Antibody variants against riboflavin kinase

The target is a Bacillaceae protein annotated as riboflavin kinase, possibly just one domain of it. Its binding site is mostly helical, mixing hydrophobic side chains with polar ones.

Target sequence: MRENEYLNLPDLQFFLWCQKNYRINKGVFNTIDNWFYTNGVVSIIHRRIYILAFLEFVKREDADFKKRKYIRFGNGGLSKKLHQFMNEIMEQ

Starting antibody Fv: VH: QVQLVQSGAEVKKPGSSVKVSCKASGGTGKLYIINWVRQAPGQGLEWMGGIVRLLGLANYAQKFQGRVTITADKSTSTAYMELSSLRSEDTAVYYCARQDLGIRVSPEDSYVWGQGTTVTVSS VL: QSVLTQPPSASGTPGQRVTISCSGSSSDFAGYSVNWYQQLPGTAPKLLIYDNNKRPSGVPDRFSGSKSGTSASLAISGLQSEDEADYYCAAFPDPGIAIVFGGGIKLTVL

Predicted complex (target, then binder):
């Protein structure tokens, strides 16, 4: 599969790709997707780039990621992690 | 303000490869695409490919698929374009161009170009 | 590889209003945002218009952009001799990793 082909997959296949690579369940995936939508990322492809960047951010901050059954967001949960991510990518 | 600084001019033999760098400075957001665009003498602008710097996620124009590799160094804010199997037709000015993916309204920083890198392929 | 069509040249006289066109070859163009670039010989392209009709700071308001259906236009009012340049339209697929350039148009000021 070419490096970027997963950005253009049908919605289900994109989710399954994310589930395989980041151990995310559908409910959490949908919550993240909607969060970015409501925060102004309306385009599907644009939002997928945000989702991937966020999941990578969470994965890289979690030293035990390989040991987990599912992705974890730490104290404060998903909402706090999303805000931390947005602050990180908007840093000047 | 964002600035993109490219590596210097190169003269290459047919069949060789060239690797052009593009370093971002100015302390802007971290979610952006670096596009590579070339312009042969007397010709128009031609998109070659681009990379989401933070992710290392690249896409390429079909014409260049298999010959171009675009990479990014996440720690140095530098992107690279390598074009292999050079031919005289690859003689061009190669530009990097930044496309901001942030949701902040900063339109003047959303589309920034490097100064260009002249690559001459002598036959 | 352009899927955007621009006439190869245009001309006008100082003070005139000229319109430079850019046509998409498919209905997909309707969903793309369009930038316009000015290029003087030996220089990098300069952004004139982004997101169809917005001007960056420092670009005179005599430059304006519009987009309708499969066509986009750059209008230059009060034409000046320094406006003699190549002009490119660029379309951005709904922000994928891609840019589509028009072939460019040489504007001559007589």
């Amino acid at each position: 599969m070419r490096e970027n082909e997963y950005l253009n997959l049908p919605d289900l296949q994109f989710f399954l790709w994310c589930q395989k690579n980041y151990r995310i369940n559908k409910g959490v995936f949908n919550t993240i997707d909607n969060w970015f939508y409501t925060n102004g990322v309306v385009s599907i492809i644009h939002r997928r780039i945000y989702i991937l960047a966020f999941l990578e951010f969470v994965k890289r901050e979690d030293a035990d990621f390989k040991k987990r059954k599912y992705i974890r967001f730490g104290n404060g949960g998903l909402s706090k992690k999303l805000h931390q991510f947005m602050n990180e990518i908007m840093e000047q | 303000q964002v600035q993109l600084v490219q590596s210097g001019a190169e003269v290459k033999k047919p069949g060789s490869s060239v690797k052009v760098s593009c370093k971002a400075s100015g302390g802007t957001g971290k979610l952006y695409i670096i596009n590579w665009v070339r312009q042969a003498p007397g010709q128009g602008l031609e998109w070659m490919g681009g990379i989401v710097r933070l992710l290392g996620l690249a896409n390429y124009a079909q014409k260049f698929q298999g010959r171009v590799t675009i990479t990014a160094d996440k720690s140095t804010s530098t992107a690279y374009m390598e074009l292999s199997s050079l031919r005289s037709e690859d003689t061009a000015v190669y530009y990097c161009a930044r496309q901001d993916l942030g949701i902040r309204v900063s339109p003047e920083d959303s589309y920034v170009w490097g100064q260009g890198t002249t690559v001459t392929v002598s036959s | 590889q352009s899927v955007l069509t621009q006439p190869p040249s245009a001309s006008g006289t100082p003070g005139q209003r000229v319109t430079i066109s850019c046509s998409g070859s498919s209905s997909d163009f309707a969903g793309y945002s369009v930038n316009w670039y000015q290029q003087l010989p030996g220089t990098a392209p300069k952004l004139l218009i982004y997101d169809n009709n917005k001007r960056p700071s420092g670009v005179p308001d005599r430059f304006s952009g519009s987009k309708s259906g499969t066509s986009a236009s750059l209008a230059i009012s009060g034409l000046q001799s320094e406006d003699e340049a190549d002009y490119y339209c660029a379309a951005f697929p709904d922000p994928g990793i891609a840019i589509v350039f028009g072939g460019g148009i040489k504007l001559t000021v007589l």

Numbering runs sequentially along each chain, and antibody residues are marked heavy or light. All structures and binding outcomes here are computational estimates, not measurements. Each step modifies the running best, initially the starting antibody, and is compared with it.

1. What follows from changing heavy Leu57 to Ile in CDR-H2 and heavy Ile103 to Arg in CDR-H3? Prediction: Binding is expected to be far weaker. Heavy Leu57 originally rests against target Asn4, Tyr6 and Leu7, and heavy Ile103 against target Met86. Altered branching or a charge beside methionine could be responsible, but the variant has no reliable modelled structure.

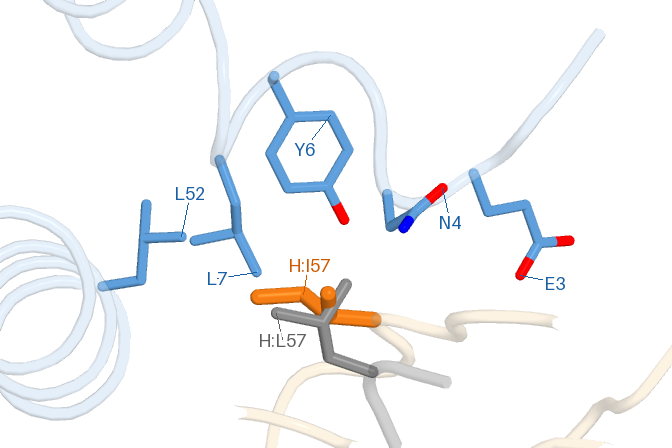
Heavy Leu57 to Ile, with the old side chain gray, the new one orange, and target residues including Asn4, Tyr6 and Leu7 blue. The close-ups each come from a single predicted structure, whose polar contacts are dashed; the text follows the consensus of the predictions, so the two can differ.

2. How do heavy Thr28 to Ser in CDR-H1 and light Asp94 to Thr in CDR-L3 fare? Prediction: The pair is predicted to be harmless, though it is not kept. Heavy position 28 only grazes the target either way. Light position 94 loses its hydrogen bond to target Ser43, suggesting that bond is dispensable here.

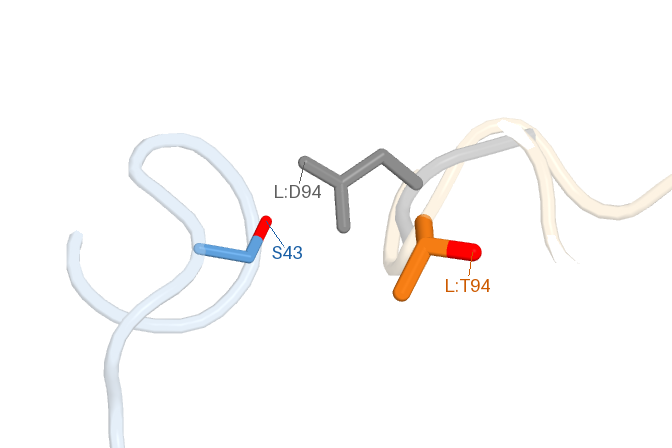
Light Asp94 to Thr beside target Ser43.

3. What does heavy Leu101 to Met do in CDR-H3? Prediction: The variant is predicted to bind much more weakly. Leucine lies against target His46 and Ile49 while its backbone hydrogen-bonds to target His46 and Tyr50. Flexible, unbranched methionine may support this arrangement poorly, though its placement is uncertain.

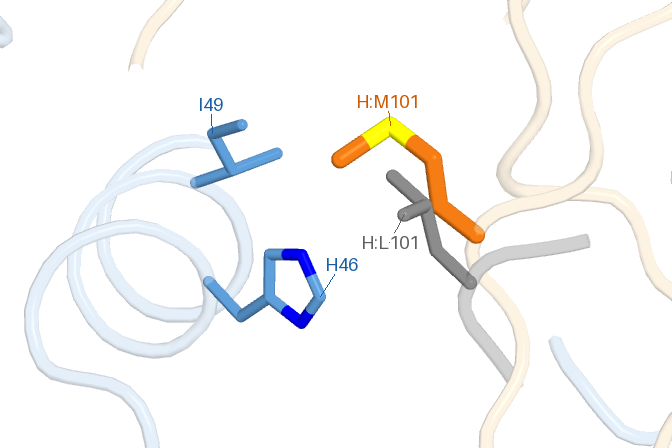
Heavy Leu101 to Met near target His46 and Ile49.

4. What about heavy Thr28 to Val with heavy Val52 to Thr in CDR-H2? Prediction: Weaker binding is expected. Heavy Thr28 only brushes target Gln92, whereas heavy Val52 meets target Ile49. A hydroxyl may suit that hydrophobic contact badly, but no dependable structure emerges, and neither replacement is tested alone.

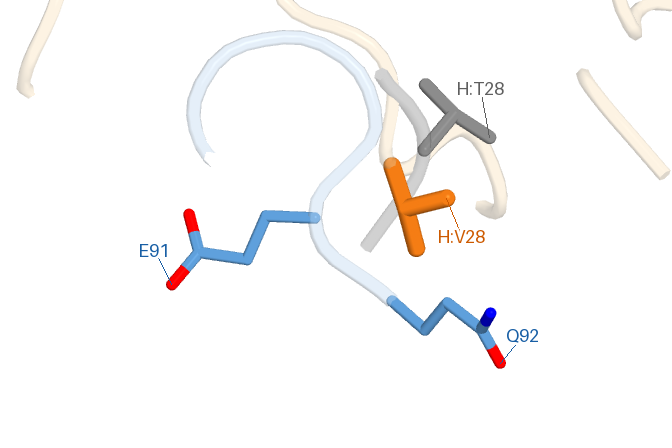
Heavy Thr28 to Val near target Glu91 and Gln92.

5. How does heavy Lys30 to Tyr in CDR-H1 combine with heavy Leu101 to Val? Prediction: Together they are predicted to be very harmful. The lysine forms a salt bridge with target Glu88 and a backbone hydrogen bond with target Ile89. Tyrosine lacks the charge, and valine may fall short of target His46 and Ile49, although the new contacts cannot be assigned.

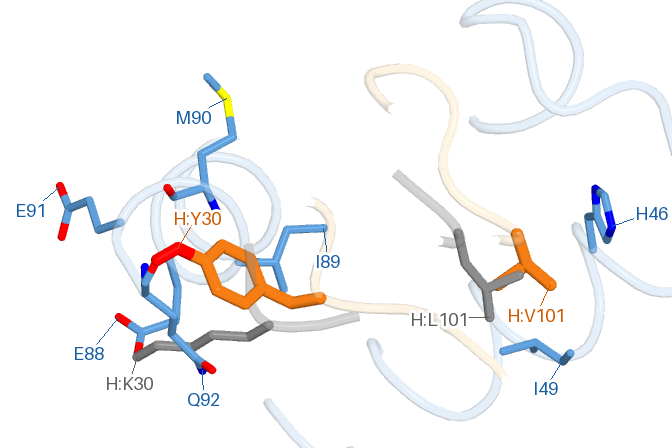
Heavy Lys30 to Tyr and heavy Leu101 to Val, with target His46, Ile49, Glu88 and Ile89.

6. What does heavy Lys30 to Tyr do alone? Prediction: It is predicted to bind more weakly. There is again no trustworthy structure, but losing the charge pair with target Glu88 is a plausible cause. The milder loss suggests that heavy Val101 adds its own harm in step 5.

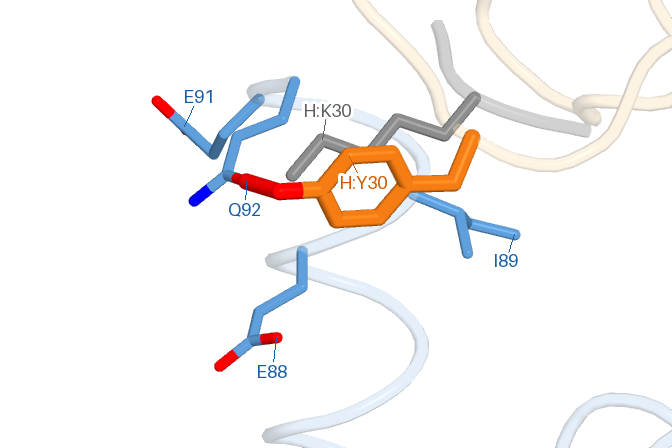
Heavy Lys30 to Tyr beside target Glu88, Ile89 and Glu91.

7. What comes of light Gly96 to Thr in CDR-L3? Prediction: This design is predicted to bind far more tightly and becomes the running best. Glycine skims target Ile45, and threonine adds only a faint touch on target Asn8. However, light Asp94 and Pro95 now settle against target Ile44, with the aspartate hydrogen-bonding to its backbone. Replacing flexible glycine may steady the loop.

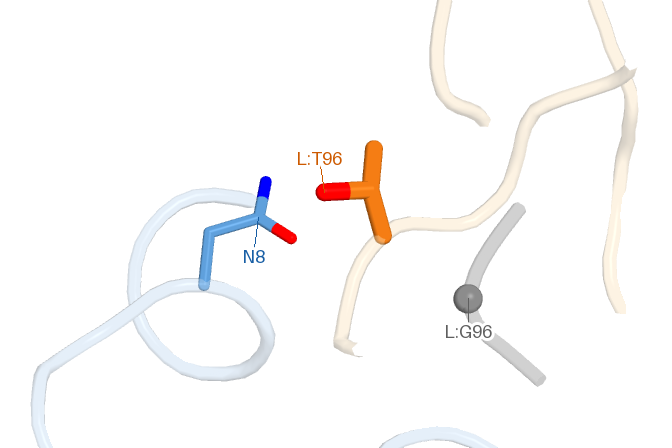
Light Gly96 to Thr near target Asn8, with the old binder overlaid on the new pose.

8. How do heavy Leu55 to Thr and heavy Gly56 to Asp, both in CDR-H2, perform? Prediction: Computed binding is much weaker. Leucine touches target Leu52 and Ala53, while the smaller, more polar threonine reaches only the alanine. Heavy position 56 has no lasting contact either way, but losing glycine could also strain the loop.

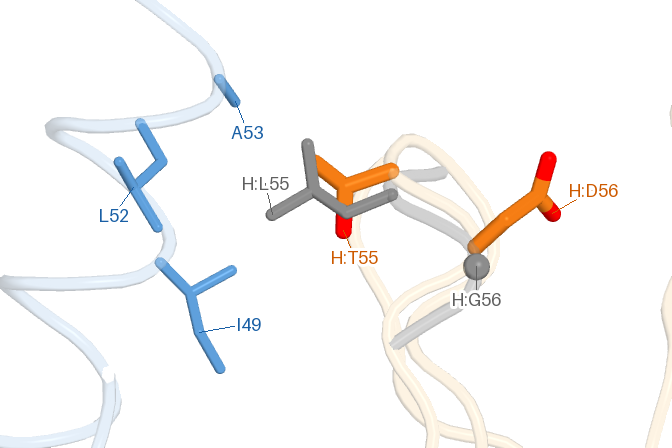
Heavy Leu55 to Thr and heavy Gly56 to Asp, with target Ile49, Leu52 and Ala53.

9. What happens with light Gly31 to Thr in CDR-L1 and light Pro95 to Thr in CDR-L3? Prediction: Tighter binding is expected, and both join the running best. Light position 31 makes no stable contact, and light Thr95 touches target Ile44 less than proline does. Yet light Asp94 gains backbone-to-backbone hydrogen bonds with target Ile44 and Ile45, and light Thr96 bonds to target Asn8. Removing proline may let the backbones align, at the cost of some earlier contacts with target Ile45, but neither replacement is isolated.

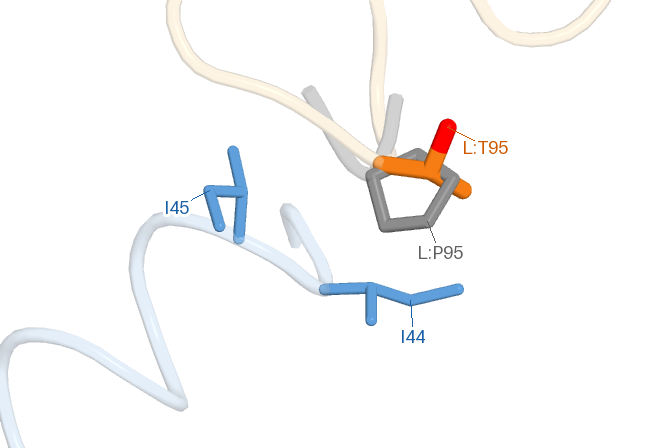
Light Pro95 to Thr beside target Ile44 and Ile45.

10. What is the effect of heavy Leu55 to Gln? Prediction: It is predicted to be strongly harmful. Glutamine hydrogen-bonds to the backbone of target Ile49 but gives up the packing against target Leu52 and Ala53. The polar bond apparently cannot repay the lost hydrophobic fit.

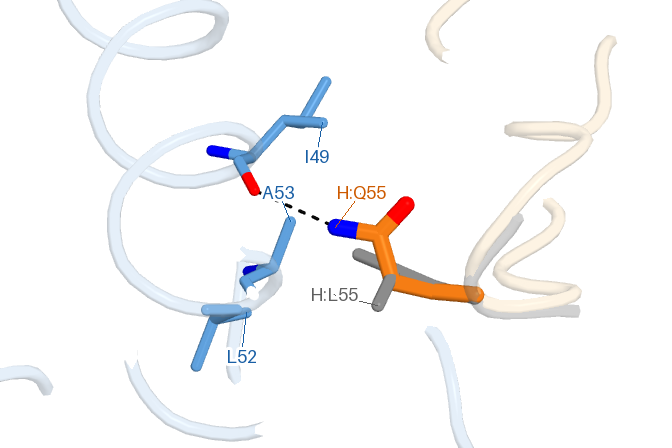
Heavy Leu55 to Gln near target Ile49, Leu52 and Ala53.

11. How about heavy Gly29 to Pro in CDR-H1 with light Thr96 to Asp? Prediction: Modelled binding is about the same, and the running best stands. Proline nestles against target Ile89 and Met90, while light position 96 trades its bond to target Asn8 for a salt bridge with target Arg2. Losses elsewhere, including the bridge from heavy Lys30 to target Glu88, may offset these gains.

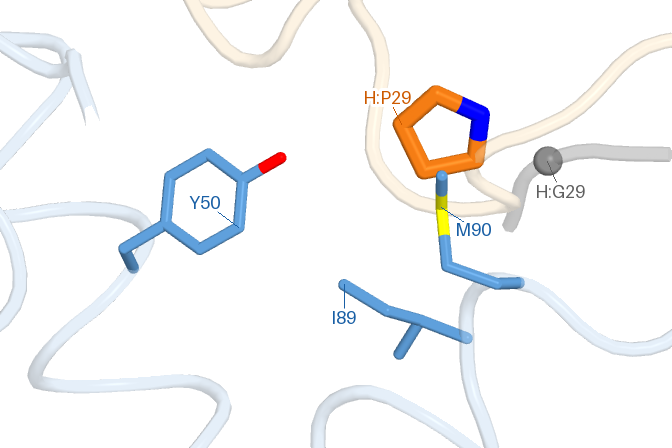
Heavy Gly29 to Pro with target Tyr50, Ile89 and Met90.

12. What results from heavy Leu31 to Ile in CDR-H1 and light Asp94 to Leu? Prediction: The antibody is predicted to bind far more weakly. Heavy Ile31 keeps leucine's partners, target Ile49, Tyr50 and Ile89. Light Leu94 retains the backbone bond to target Ile45 but loses hydrogen bonds to target Ser43 and Ile44. That loss may matter, though a subtler misfit of heavy Ile31 remains possible.

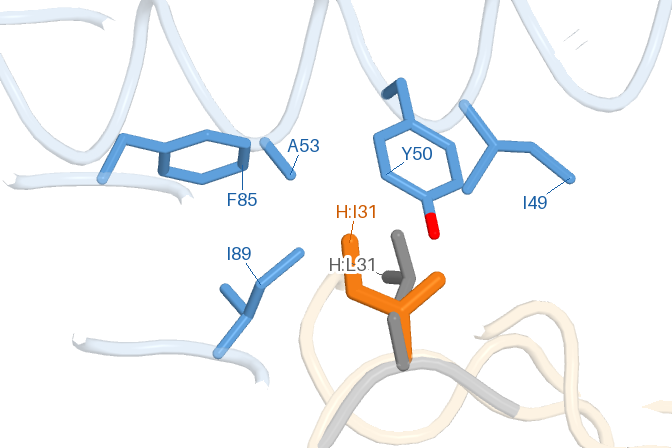
Heavy Leu31 to Ile among target Ile49, Tyr50 and Ile89.

13. How do light Asp94 to Ile and light Thr95 to Met fare? Prediction: They are predicted to be harmful. The backbone bonds to target Ile44 and Ile45 survive, and methionine leans on target Ile44. The hydrogen bond to target Ser43 disappears, as does the contact of heavy Ile103 with target Gly40. Since step 2 tolerates losing that bond, the cause is unclear.

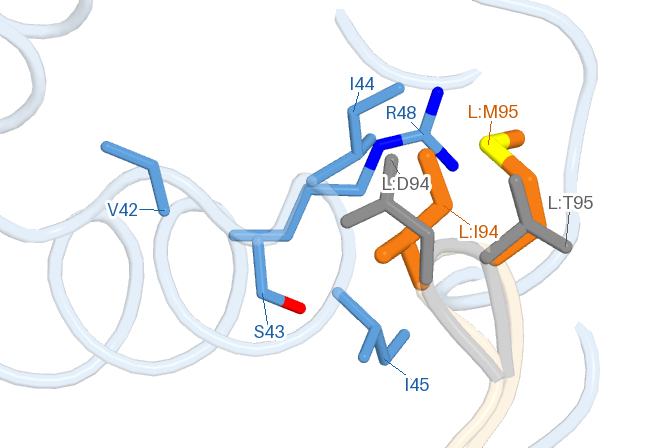
Light Asp94 to Ile and light Thr95 to Met, with target Ser43, Ile44 and Ile45.

14. What follows from heavy Leu55 to Tyr with heavy Ile103 to Leu? Prediction: Much weaker binding is expected. Tyrosine keeps leucine's contacts and adds target Ile49, while heavy position 103 shifts from target Gly40 and Met86 to target Val41 and Met90. Heavy Ala58 loses its backbone bond to target Asn4, perhaps because the bulky ring displaces CDR-H2.

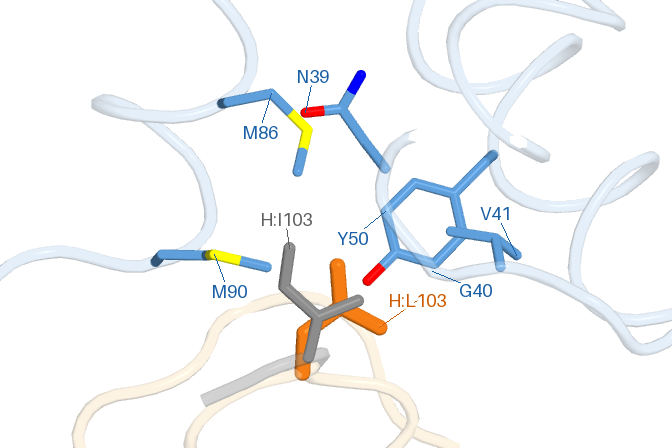
Heavy Ile103 to Leu near target Gly40, Val41, Met86 and Met90.

15. And heavy Leu55 to Tyr by itself? Prediction: This too is predicted to bind far more weakly. Tyrosine covers target Ile49, Leu52 and Ala53 and adds hydrogen bonds to the target backbone, so its contacts do not explain the loss. The ring may be too large to sit comfortably against this helix.

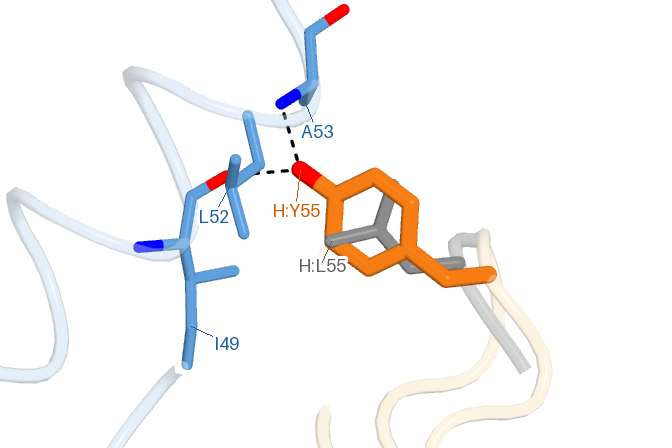
Heavy Leu55 to Tyr beside target Ile49, Leu52 and Ala53.

16. What do heavy Leu55 to Val and heavy Ala58 to Phe do in CDR-H2? Prediction: The pair is predicted to be very harmful. Phenylalanine preserves the backbone bond to target Asn4 and adds packing against target Glu3 and Asn4. Valine, like threonine earlier, reaches target Ala53 but misses target Leu52. It may be too short, though phenylalanine could share the blame.

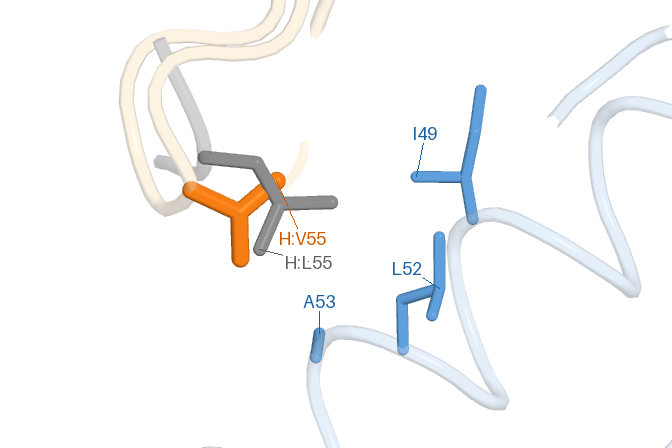
Heavy Leu55 to Val with target Ile49, Leu52 and Ala53.

17. What comes of heavy Arg53 to His in CDR-H2 and heavy Ser110 to Lys in CDR-H3? Prediction: The variant is predicted to bind more tightly and becomes the running best. Neither position consistently touches the target before or after. Heavy Leu55 even loses target Leu52, and heavy Ile103 loses target Gly40, so the contacts leave the gain unexplained.

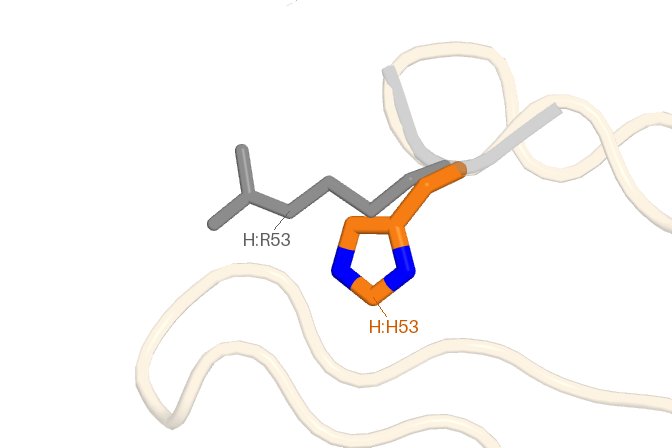
Heavy Arg53 to His, with no target residue close enough to draw.

The overall best is the design from step 17, predicted to bind far more tightly than the start, with a confidently modelled interface. It carries light Gly31 to Thr, light Pro95 to Thr, light Gly96 to Thr, heavy Arg53 to His and heavy Ser110 to Lys.

Final antibody Fv: VH: QVQLVQSGAEVKKPGSSVKVSCKASGGTGKLYIINWVRQAPGQGLEWMGGIVHLLGLANYAQKFQGRVTITADKSTSTAYMELSSLRSEDTAVYYCARQDLGIRVSPEDKYVWGQGTTVTVSS VL: QSVLTQPPSASGTPGQRVTISCSGSSSDFATYSVNWYQQLPGTAPKLLIYDNNKRPSGVPDRFSGSKSGTSASLAISGLQSEDEADYYCAAFPDTTIAIVFGGGIKLTVL

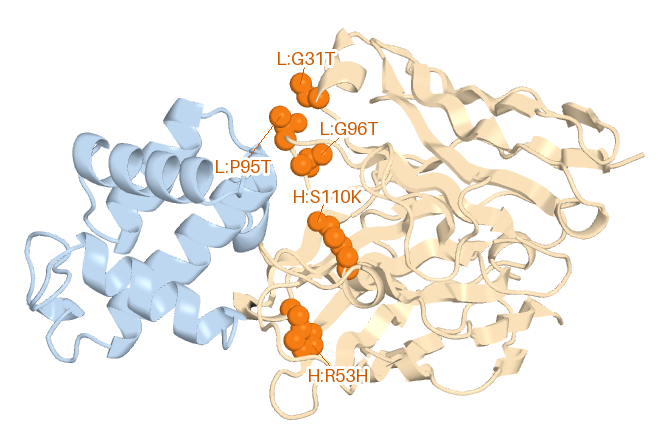
The final complex, with the target pale blue, the binder pale orange and side chains that differ from the start as orange spheres.

Against this target, the predictions favor closely fitted aliphatic side chains on the helical surface: heavy Leu31, Val52 and Leu101 around target Ile49, heavy Leu55 at target Ala53, heavy Leu57 at target Tyr6 and Leu7, and heavy Ile103 at target Met86. Single replacements support leucine at heavy 55 and 101, along with positively charged heavy Lys30 opposite target Glu88. Evidence for the others comes only from pairs.

In the light chain, the predictions favor a CDR-L3 that pairs the backbone of light Asp94 with target Ile44 and Ile45. Light position 96 does better with threonine than glycine, and aspartate is tolerated there in one pairing. The predictions argue against polar, shorter or aromatic residues at heavy 55, methionine or valine at heavy 101, tyrosine at heavy 30 and, less certainly, hydrophobic residues at light 94. Added contacts alone do not ensure tighter predicted binding.